Side-chain swaps in a minibinder against an McjB C-terminal domain protein

The target, an actinomycete protein containing a microcin J25-processing McjB C-terminal domain: MSQVLPEIPTRTGLGGEIVMALALVSARILSRQSPRRLRRVLGRVAAGTRPASYAQAALARDQILTFSPRCRAGNTCLPRSIAVLLVCRARGIWPTLCVGVIATPPFRAHAWIEVDEQVVGEPVDSAFYRKFFSVPCGGSDGQVRYF

The starting 75-residue binder: SYKKKFKKLKKKFKKKIKKAKSEEDLKKINDSLFDDMKEFFEKQPQPKDAKKFLMQLMEDKIENLEEEKEELEEQ

In silico complex, binder last:
Amino acid sequence: MSQVLPEIPTRTGLGGEIVMALALVSARILSRQSPRRLRRVLGRVAAGTRPASYAQAALARDQILTFSPRCRAGNTCLPRSIAVLLVCRARGIWPTLCVGVIATPPFRAHAWIEVDEQVVGEPVDSAFYRKFFSVPCGGSDGQVRYF
Amino acid sequence: SYKKKFKKLKKKFKKKIKKAKSEEDLKKINDSLFDDMKEFFEKQPQPKDAKKFLMQLMEDKIENLEEEKEELEEQ
């Protein structure tokens, strides 16, 4: 008989809400930084993490969006992505942050997260975007990827 | 002008990344720096913060290409 393993906690309780609130505040501060400073800081934050699974990243994203409906707006993609990353960090995991532009009109900057090159929580594949850089788990500057 | 046409489109990609000389001329100067940052941000009004971030992205990309050029010269 296979053993039922503990699932990743889905309950957000008071402790989980505090983590999400801190993540959102930190994400707003970080999202105002330049791309260079952003990737350096997040590369350090990603240190010591394990790769997130798609389900783990999607759960964290859903939790952030439920906790802060404002993060559903199209103009919040960077602080939303960073907040999801910080929640994942608190869980010891990290999906890949991607920053780039939308490949089709209108030309706009965009930020999103991926697991195994699959966009998390959006109905497009990653070819819909043109990446400029990404910050994967374990993120030394040597692991930041440029495209 | 629009920050002097974004500093002459970042000095025309810092003189096409100092006249590259492969890795397929820095991948055709990174697809002609994503088609001249899509015709210089599609010349439509953008929010001020979005415009600033796009400029910073282009600058960051140019710096990355310059670093690749330097690595090429070390080979």

In the starting model, a binder loop lay against target Phe107, Arg130 and Phe132. The helix that followed covered a hydrophobic patch including target Pro35, Leu78, Val99 and Ala109, and reached the target's helical Arg36 and Arg39. All structures and binding effects were computed, not measured. Each mutant carried binder swaps made on the running best, initially the starting design.

1. When lysine 61 to phenylalanine and asparagine 64 to leucine were introduced, the predicted complex was far weaker. On the helix, Lys61 had touched target Phe132 and hydrogen-bonded to the Phe147 backbone, while Asn64 had met target Tyr146. Phenylalanine cannot donate that bond, a possible cause, but the mutant had no reliable pose.

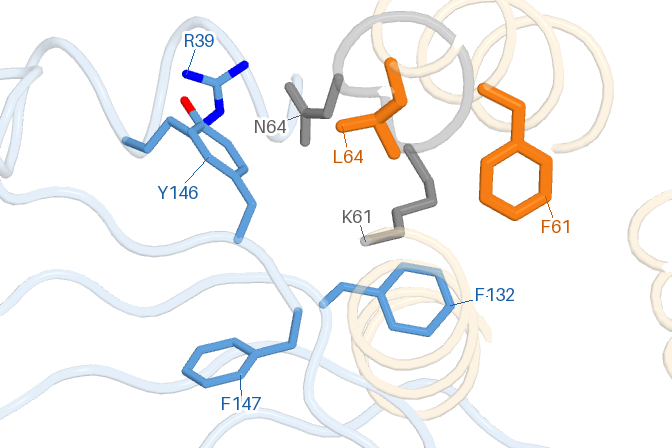
Lysine 61 to phenylalanine and asparagine 64 to leucine, overlaid on the earlier pose near target Phe132, Tyr146 and Phe147, with old side chains gray, new ones orange and target residues blue. Dashes in these pictures mark polar contacts in a single prediction; the text counts only contacts that most of the models share.

2. According to the prediction, the mutant with glutamine 56 to arginine and lysine 61 to histidine bound far worse than the running best. Helical Gln56 had rested on target Ser34 and Pro35. The placement became uncertain; perhaps nearby target arginines repelled Arg56, or histidine fell short of target Phe147.

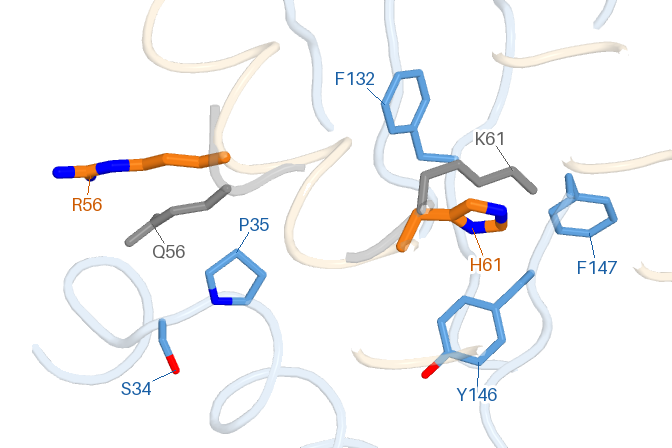
Glutamine 56 to arginine and lysine 61 to histidine near target Ser34, Pro35 and Phe132.

3. For aspartate 31 to asparagine, leucine 54 to tyrosine and lysine 61 to methionine, predicted affinity declined steeply. No dependable pose emerged. The swaps removed the loop charge paired with target Arg130, added helical bulk against target Phe107 and Ala109, and deleted Lys61's amine; any could have mattered.

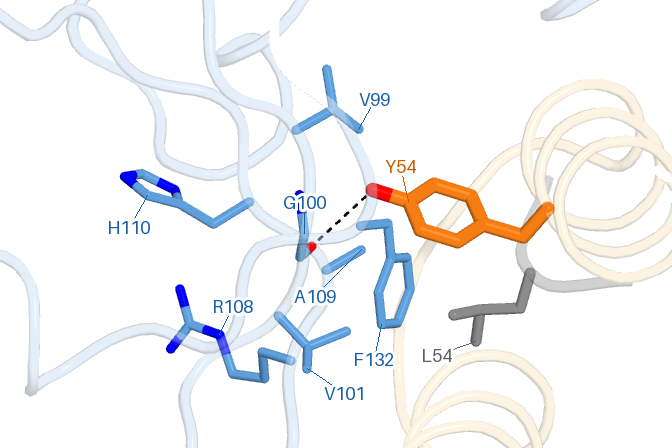
Leucine 54 to tyrosine near target Val101, Ala109 and Phe132.

4. Phenylalanine 34 to valine with phenylalanine 53 to tryptophan, set against the running best, was predicted stronger. In the loop, Val34 gave up target Val101 and Phe107, kept Arg130 and reached Phe132. On the helix, Trp53 kept target Pro35 and Leu78 but left Val99 and Ala109. Binder Asn64 and Glu67 gained polar bonds to target Arg36, so a subtle reseating may have helped. Both swaps were carried forward.

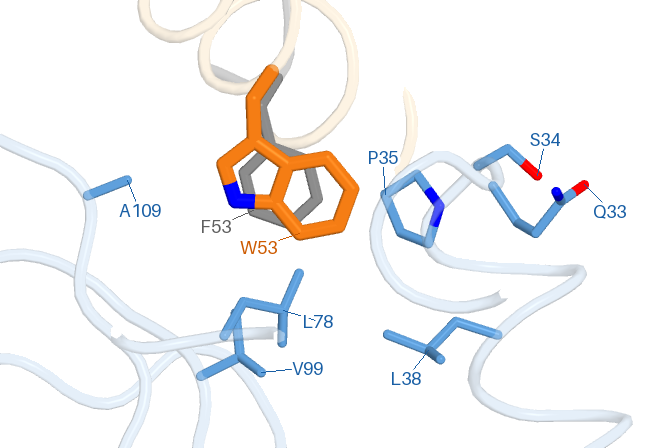
Phenylalanine 53 to tryptophan near target Pro35, Leu78, Val99 and Ala109.

5. Computed binding for valine 34 to alanine with glutamate 63 to leucine was much weaker. Ala34, apparently too small, lost target Phe132 and only grazed Arg130. Helical Leu63 touched target Arg36 but could not replace the salt bridge. Binder Lys38 and Gln46 also lost their bonds to the target backbone.

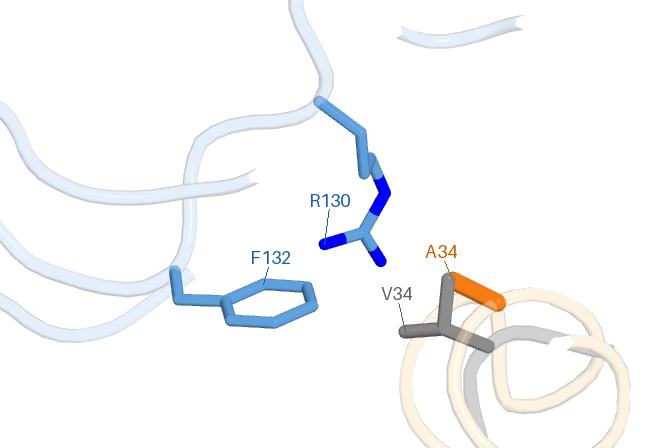
Valine 34 to alanine near target Arg130 and Phe132.

6. With glutamate 42 to asparagine, glutamine 46 to methionine and lysine 61 to arginine, the modelled complex was far weaker. In the loop, Glu42 had lain along target Pro105, Pro106 and Phe107, and Gln46 had hydrogen-bonded to the Phe107 backbone. Methionine lacks that amide, although without a settled pose the cause stayed open.

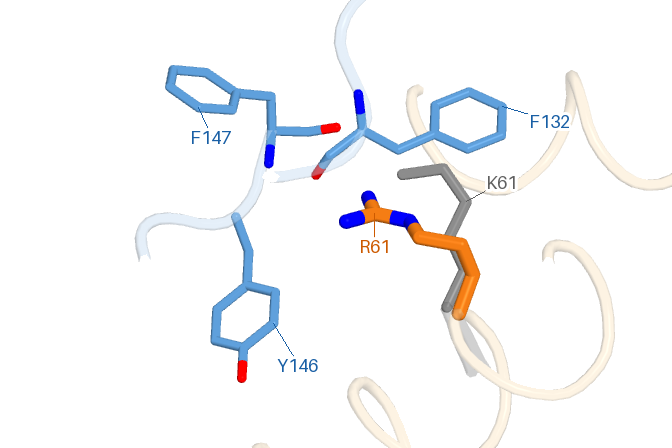
Lysine 61 to arginine, overlaid on the earlier pose near target Phe132, Tyr146 and Phe147.

7. The mutant with lysine 38 to glutamate, glutamine 46 to valine and lysine 48 to glutamine was predicted to bind far worse. It could not be placed reliably. Helical Lys48 had made no lasting contact, so the likelier losses were the loop's hydrogen bonds from Lys38 and Gln46 to the backbone of target Ala103 and Phe107.

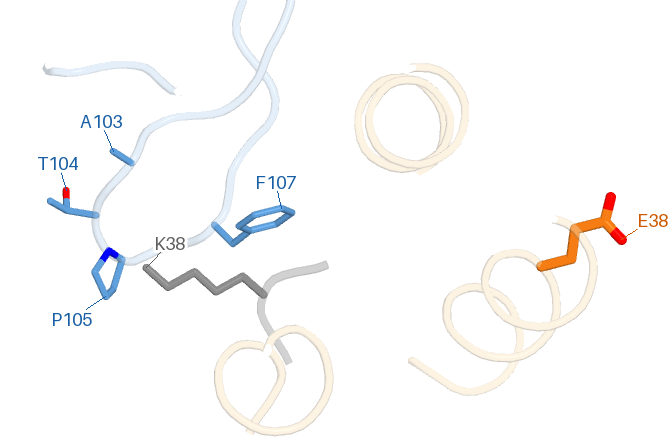
Lysine 38 to glutamate, overlaid on the earlier pose near target Ala103, Pro105 and Phe107.

8. For leucine 54 to phenylalanine, aspartate 60 to alanine and lysine 61 to glutamate, expected affinity fell sharply. The pose was unresolved. These helical swaps possibly crowded target Phe107 and Ala109, and removed the groups that had bonded to target Arg39 and Phe147.

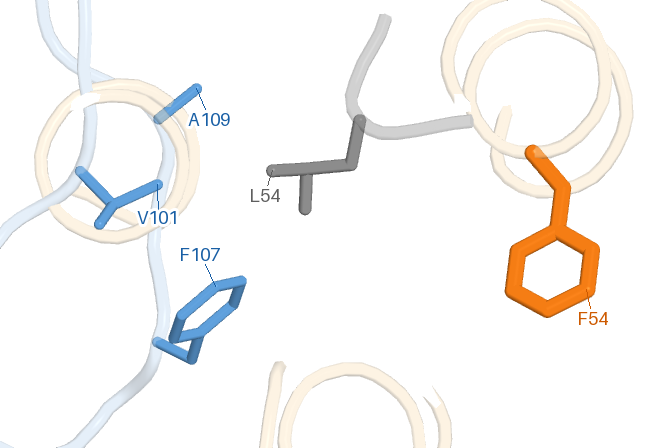
Leucine 54 to phenylalanine, overlaid on the earlier pose near target Val101, Phe107 and Ala109.

9. Glutamate 42 to phenylalanine, leucine 57 to arginine and aspartate 60 to glutamine together modelled far weaker than the running best. Helical Leu57 had nestled against target Pro35, Val99 and Phe132, probably a poor place for a charge. Gln60 also lacked the charge for target Arg39, and no credible pose separated the effects.

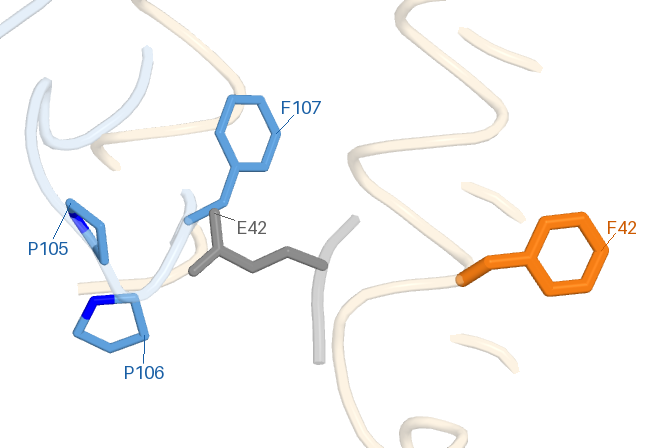
Glutamate 42 to phenylalanine, overlaid on the earlier pose near target Pro105, Pro106 and Phe107.

10. Proline 45 to phenylalanine, lysine 61 to arginine and glutamate 63 to glycine gave much weaker computed binding. The binder found no clear position. Pro45, in the loop, had made no steady contact, whereas glycine removed the salt bridge to target Arg36 and may have loosened the helix.

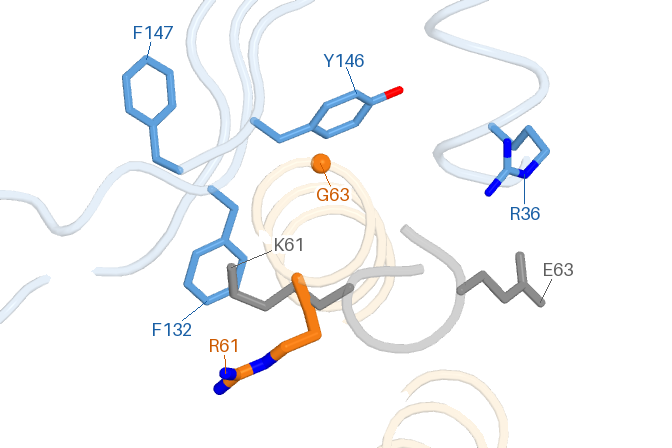
Lysine 61 to arginine and glutamate 63 to glycine, overlaid on the earlier pose near target Arg36 and Phe132.

11. When aspartate 60 to serine and glutamate 67 to methionine were introduced, the predicted complex was far weaker. These helical acids had paired with target Arg39 and Arg36, respectively. The pose was uncertain, but losing both charges suggested that this basic patch needed acidic partners.

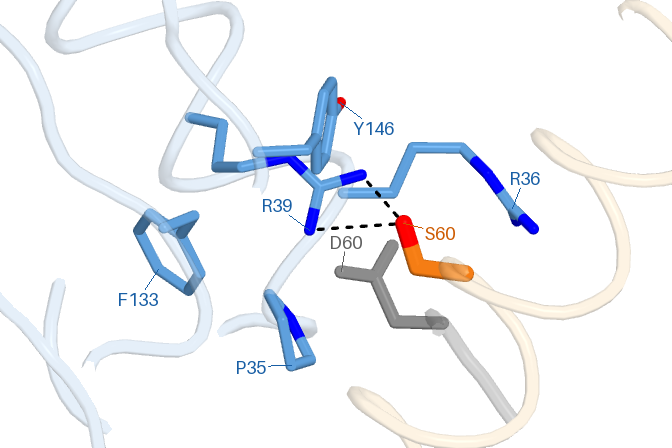
Aspartate 60 to serine near target Pro35, Arg36 and Arg39.

12. According to the prediction, the mutant with glutamate 42 to asparagine, aspartate 49 to glycine and asparagine 64 to tyrosine bound about as well as the running best. The shorter Asn42 kept target Phe107 but left the prolines. Helical position 49 stayed out of contact, and Tyr64 kept target Tyr146 without bonding to Arg36. A regained bond from binder Asn30 to target Phe147 may have compensated. The swaps were not kept.

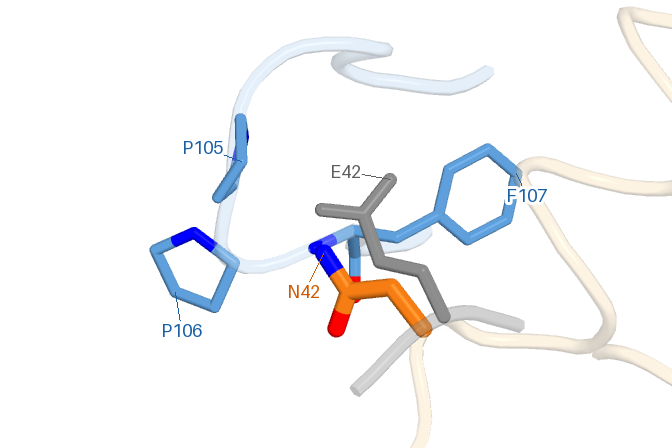
Glutamate 42 to asparagine near target Pro105, Pro106 and Phe107.

13. For asparagine 30 to aspartate, glutamate 42 to asparagine and alanine 50 to glutamine, predicted affinity improved. In the loop, Asp30 formed a salt bridge with target Arg130, and Asn42 hydrogen-bonded to the target's Phe107 backbone. Helical Gln50 reached target Arg108 and bonded to the Ala109 backbone, where alanine had made no steady contact. Binder Trp53 exchanged target Pro35 for Cys77 and Ala109. The added polar bonds plausibly helped, and all three swaps entered the running best.

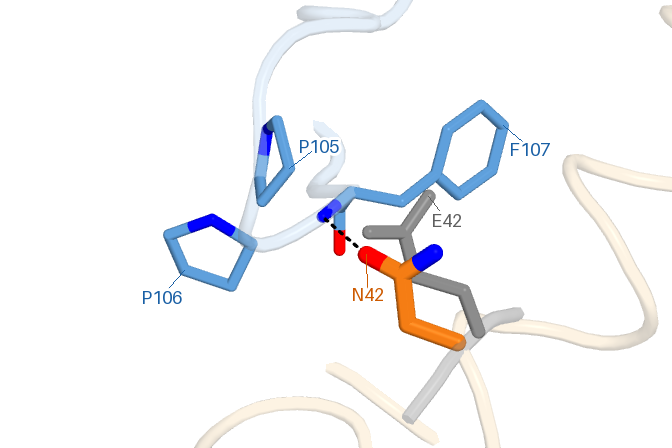
Glutamate 42 to asparagine beside target Pro105, Pro106 and Phe107.

14. Proline 45 to asparagine with lysine 61 to arginine was predicted roughly equivalent to the running best. Position 45 still made no steady contact. Arg61, another long cationic donor, preserved the contacts with target Phe132 and Phe147, and likewise sat near the positive Arg130. Binder Asp30 lost its salt bridge at little apparent cost. Neither swap was kept.

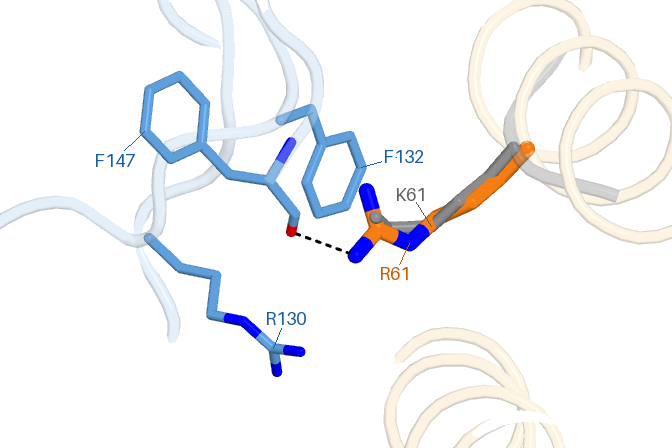
Lysine 61 to arginine near target Arg130, Phe132 and Phe147.

15. Computed binding for lysine 38 to serine, asparagine 42 to glutamine and glutamine 50 to isoleucine was far weaker. No trustworthy pose remained. The original residues had bonded to the backbone of target Ala103, Phe107 and Ala109, respectively; serine was perhaps too short, and isoleucine had no polar group.

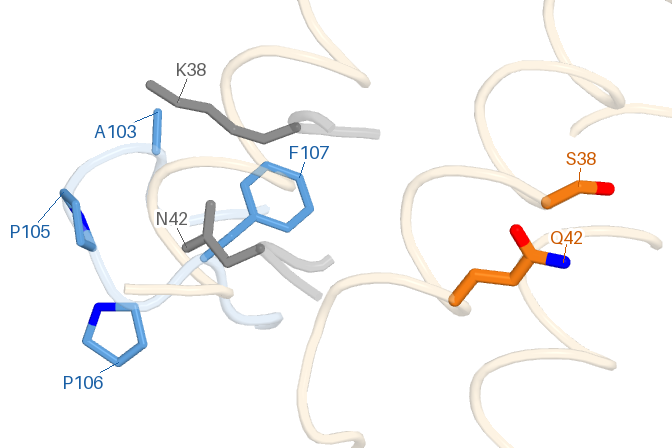
Asparagine 42 to glutamine and lysine 38 to serine, overlaid on the earlier pose near target Ala103 and Phe107.

16. With valine 34 to glutamate, methionine 37 to phenylalanine and lysine 61 to valine, the modelled complex was much weaker. Loop residues Val34 and Met37 had covered target Phe107 and Phe132. The binder shifted: Glu34 made no steady contact, Phe37 and Val61 only brushed Phe132, and the salt bridges to target Arg130 disappeared. Poorer packing around these rings probably contributed.

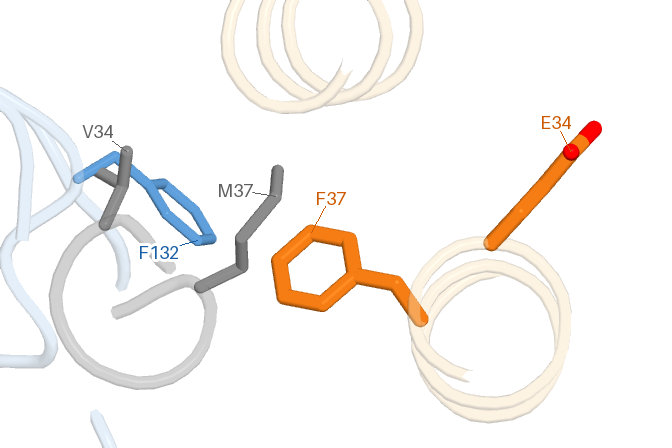
Valine 34 to glutamate and methionine 37 to phenylalanine near target Phe132, with the old binder overlaid on the new pose.

17. The mutant with lysine 38 to glycine, glutamine 56 to glutamate and leucine 57 to glutamate was predicted to bind far worse. Its placement was unreliable. Glycine removed the side chain that had met target Ala103 and Phe107, while Glu57 presumably brought charge against hydrophobic target Val99 and Phe132.

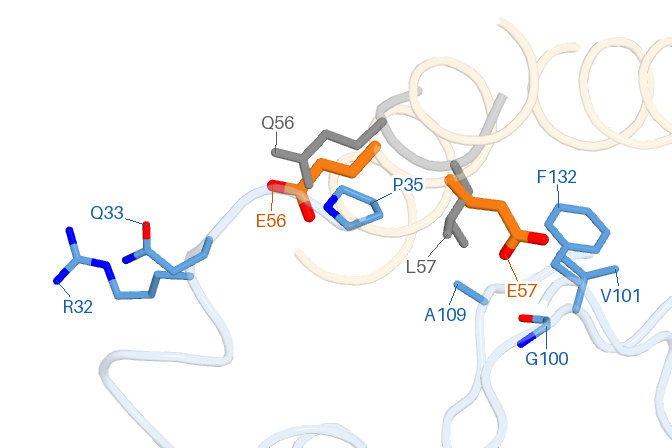
Leucine 57 to glutamate and glutamine 56 to glutamate, overlaid on the earlier pose near target Pro35 and Phe132.

18. For lysine 5 to glutamate and lysine 61 to arginine, expected affinity was essentially unchanged. Position 5, in a loop, stayed off the interface. Arg61 kept target Phe132 but lacked the Phe147 bond, suggesting that this bond was dispensable. Binder Asp30 again lost its salt bridge. The running best stood.

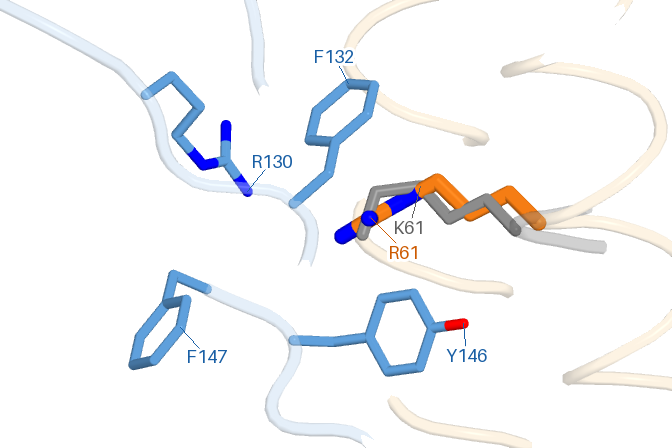
Lysine 61 to arginine near target Arg130, Phe132, Tyr146 and Phe147.

19. Valine 34 to arginine with methionine 37 to glutamate was predicted far weaker than the running best. No convincing pose formed. Both swaps put charges where nonpolar side chains had covered target Phe107 and Phe132, a likely mismatch.

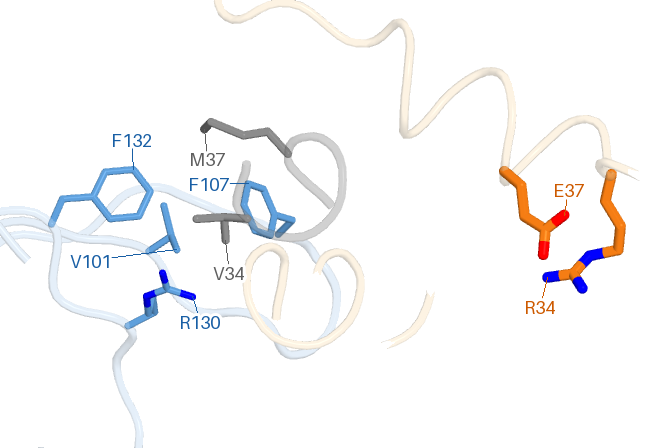
Valine 34 to arginine and methionine 37 to glutamate, overlaid on the earlier pose near target Phe107 and Phe132.

The overall best was mutant 13, which had a confidently modelled interface and was predicted to bind better than the start. It carried Asp30, Val34, Asn42, Gln50 and Trp53.

Its sequence: SYKKKFKKLKKKFKKKIKKAKSEEDLKKIDDSLVDDMKEFFNKQPQPKDQKKWLMQLMEDKIENLEEEKEELEEQ

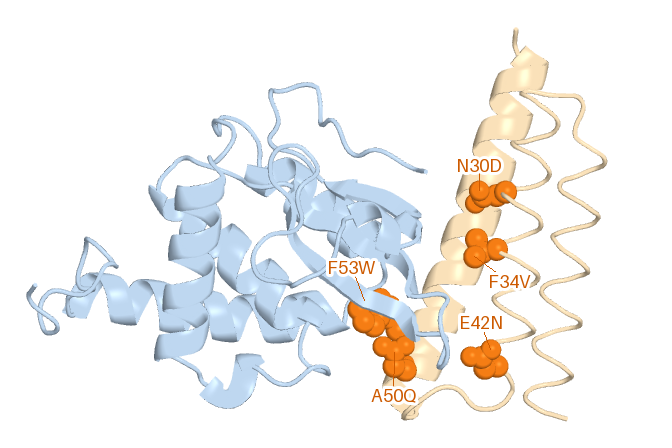
The final complex, with the target pale blue, the binder pale orange and side chains differing from the start as orange spheres.

Because swaps always came in groups, preferences at single positions remained inferences. The predictions favored a nonpolar core: binder Val34 and Met37 on target Phe107 and Phe132, Trp53 by target Leu78 and Ala109, and leucines at binder 54 and 57. Around it, they favored binder Lys38, Asn42 and Gln50 bonding to the target backbone, with Gln46 retained. Acids suited binder 60, 63 and 67, facing target Arg36 and Arg39, and binder 31, facing target Arg130; the Asp30 salt bridge seemed less important. Binder 61 accepted lysine or arginine, and 5, 45, 49 and 64 tolerated some change.

The predictions disfavored mutants that put charges at binder 34, 37 or 57, aromatic rings at 54, or uncharged or acidic residues at 61, as well as those that replaced Lys38 or Gln46 or neutralized the acids facing the target's arginines.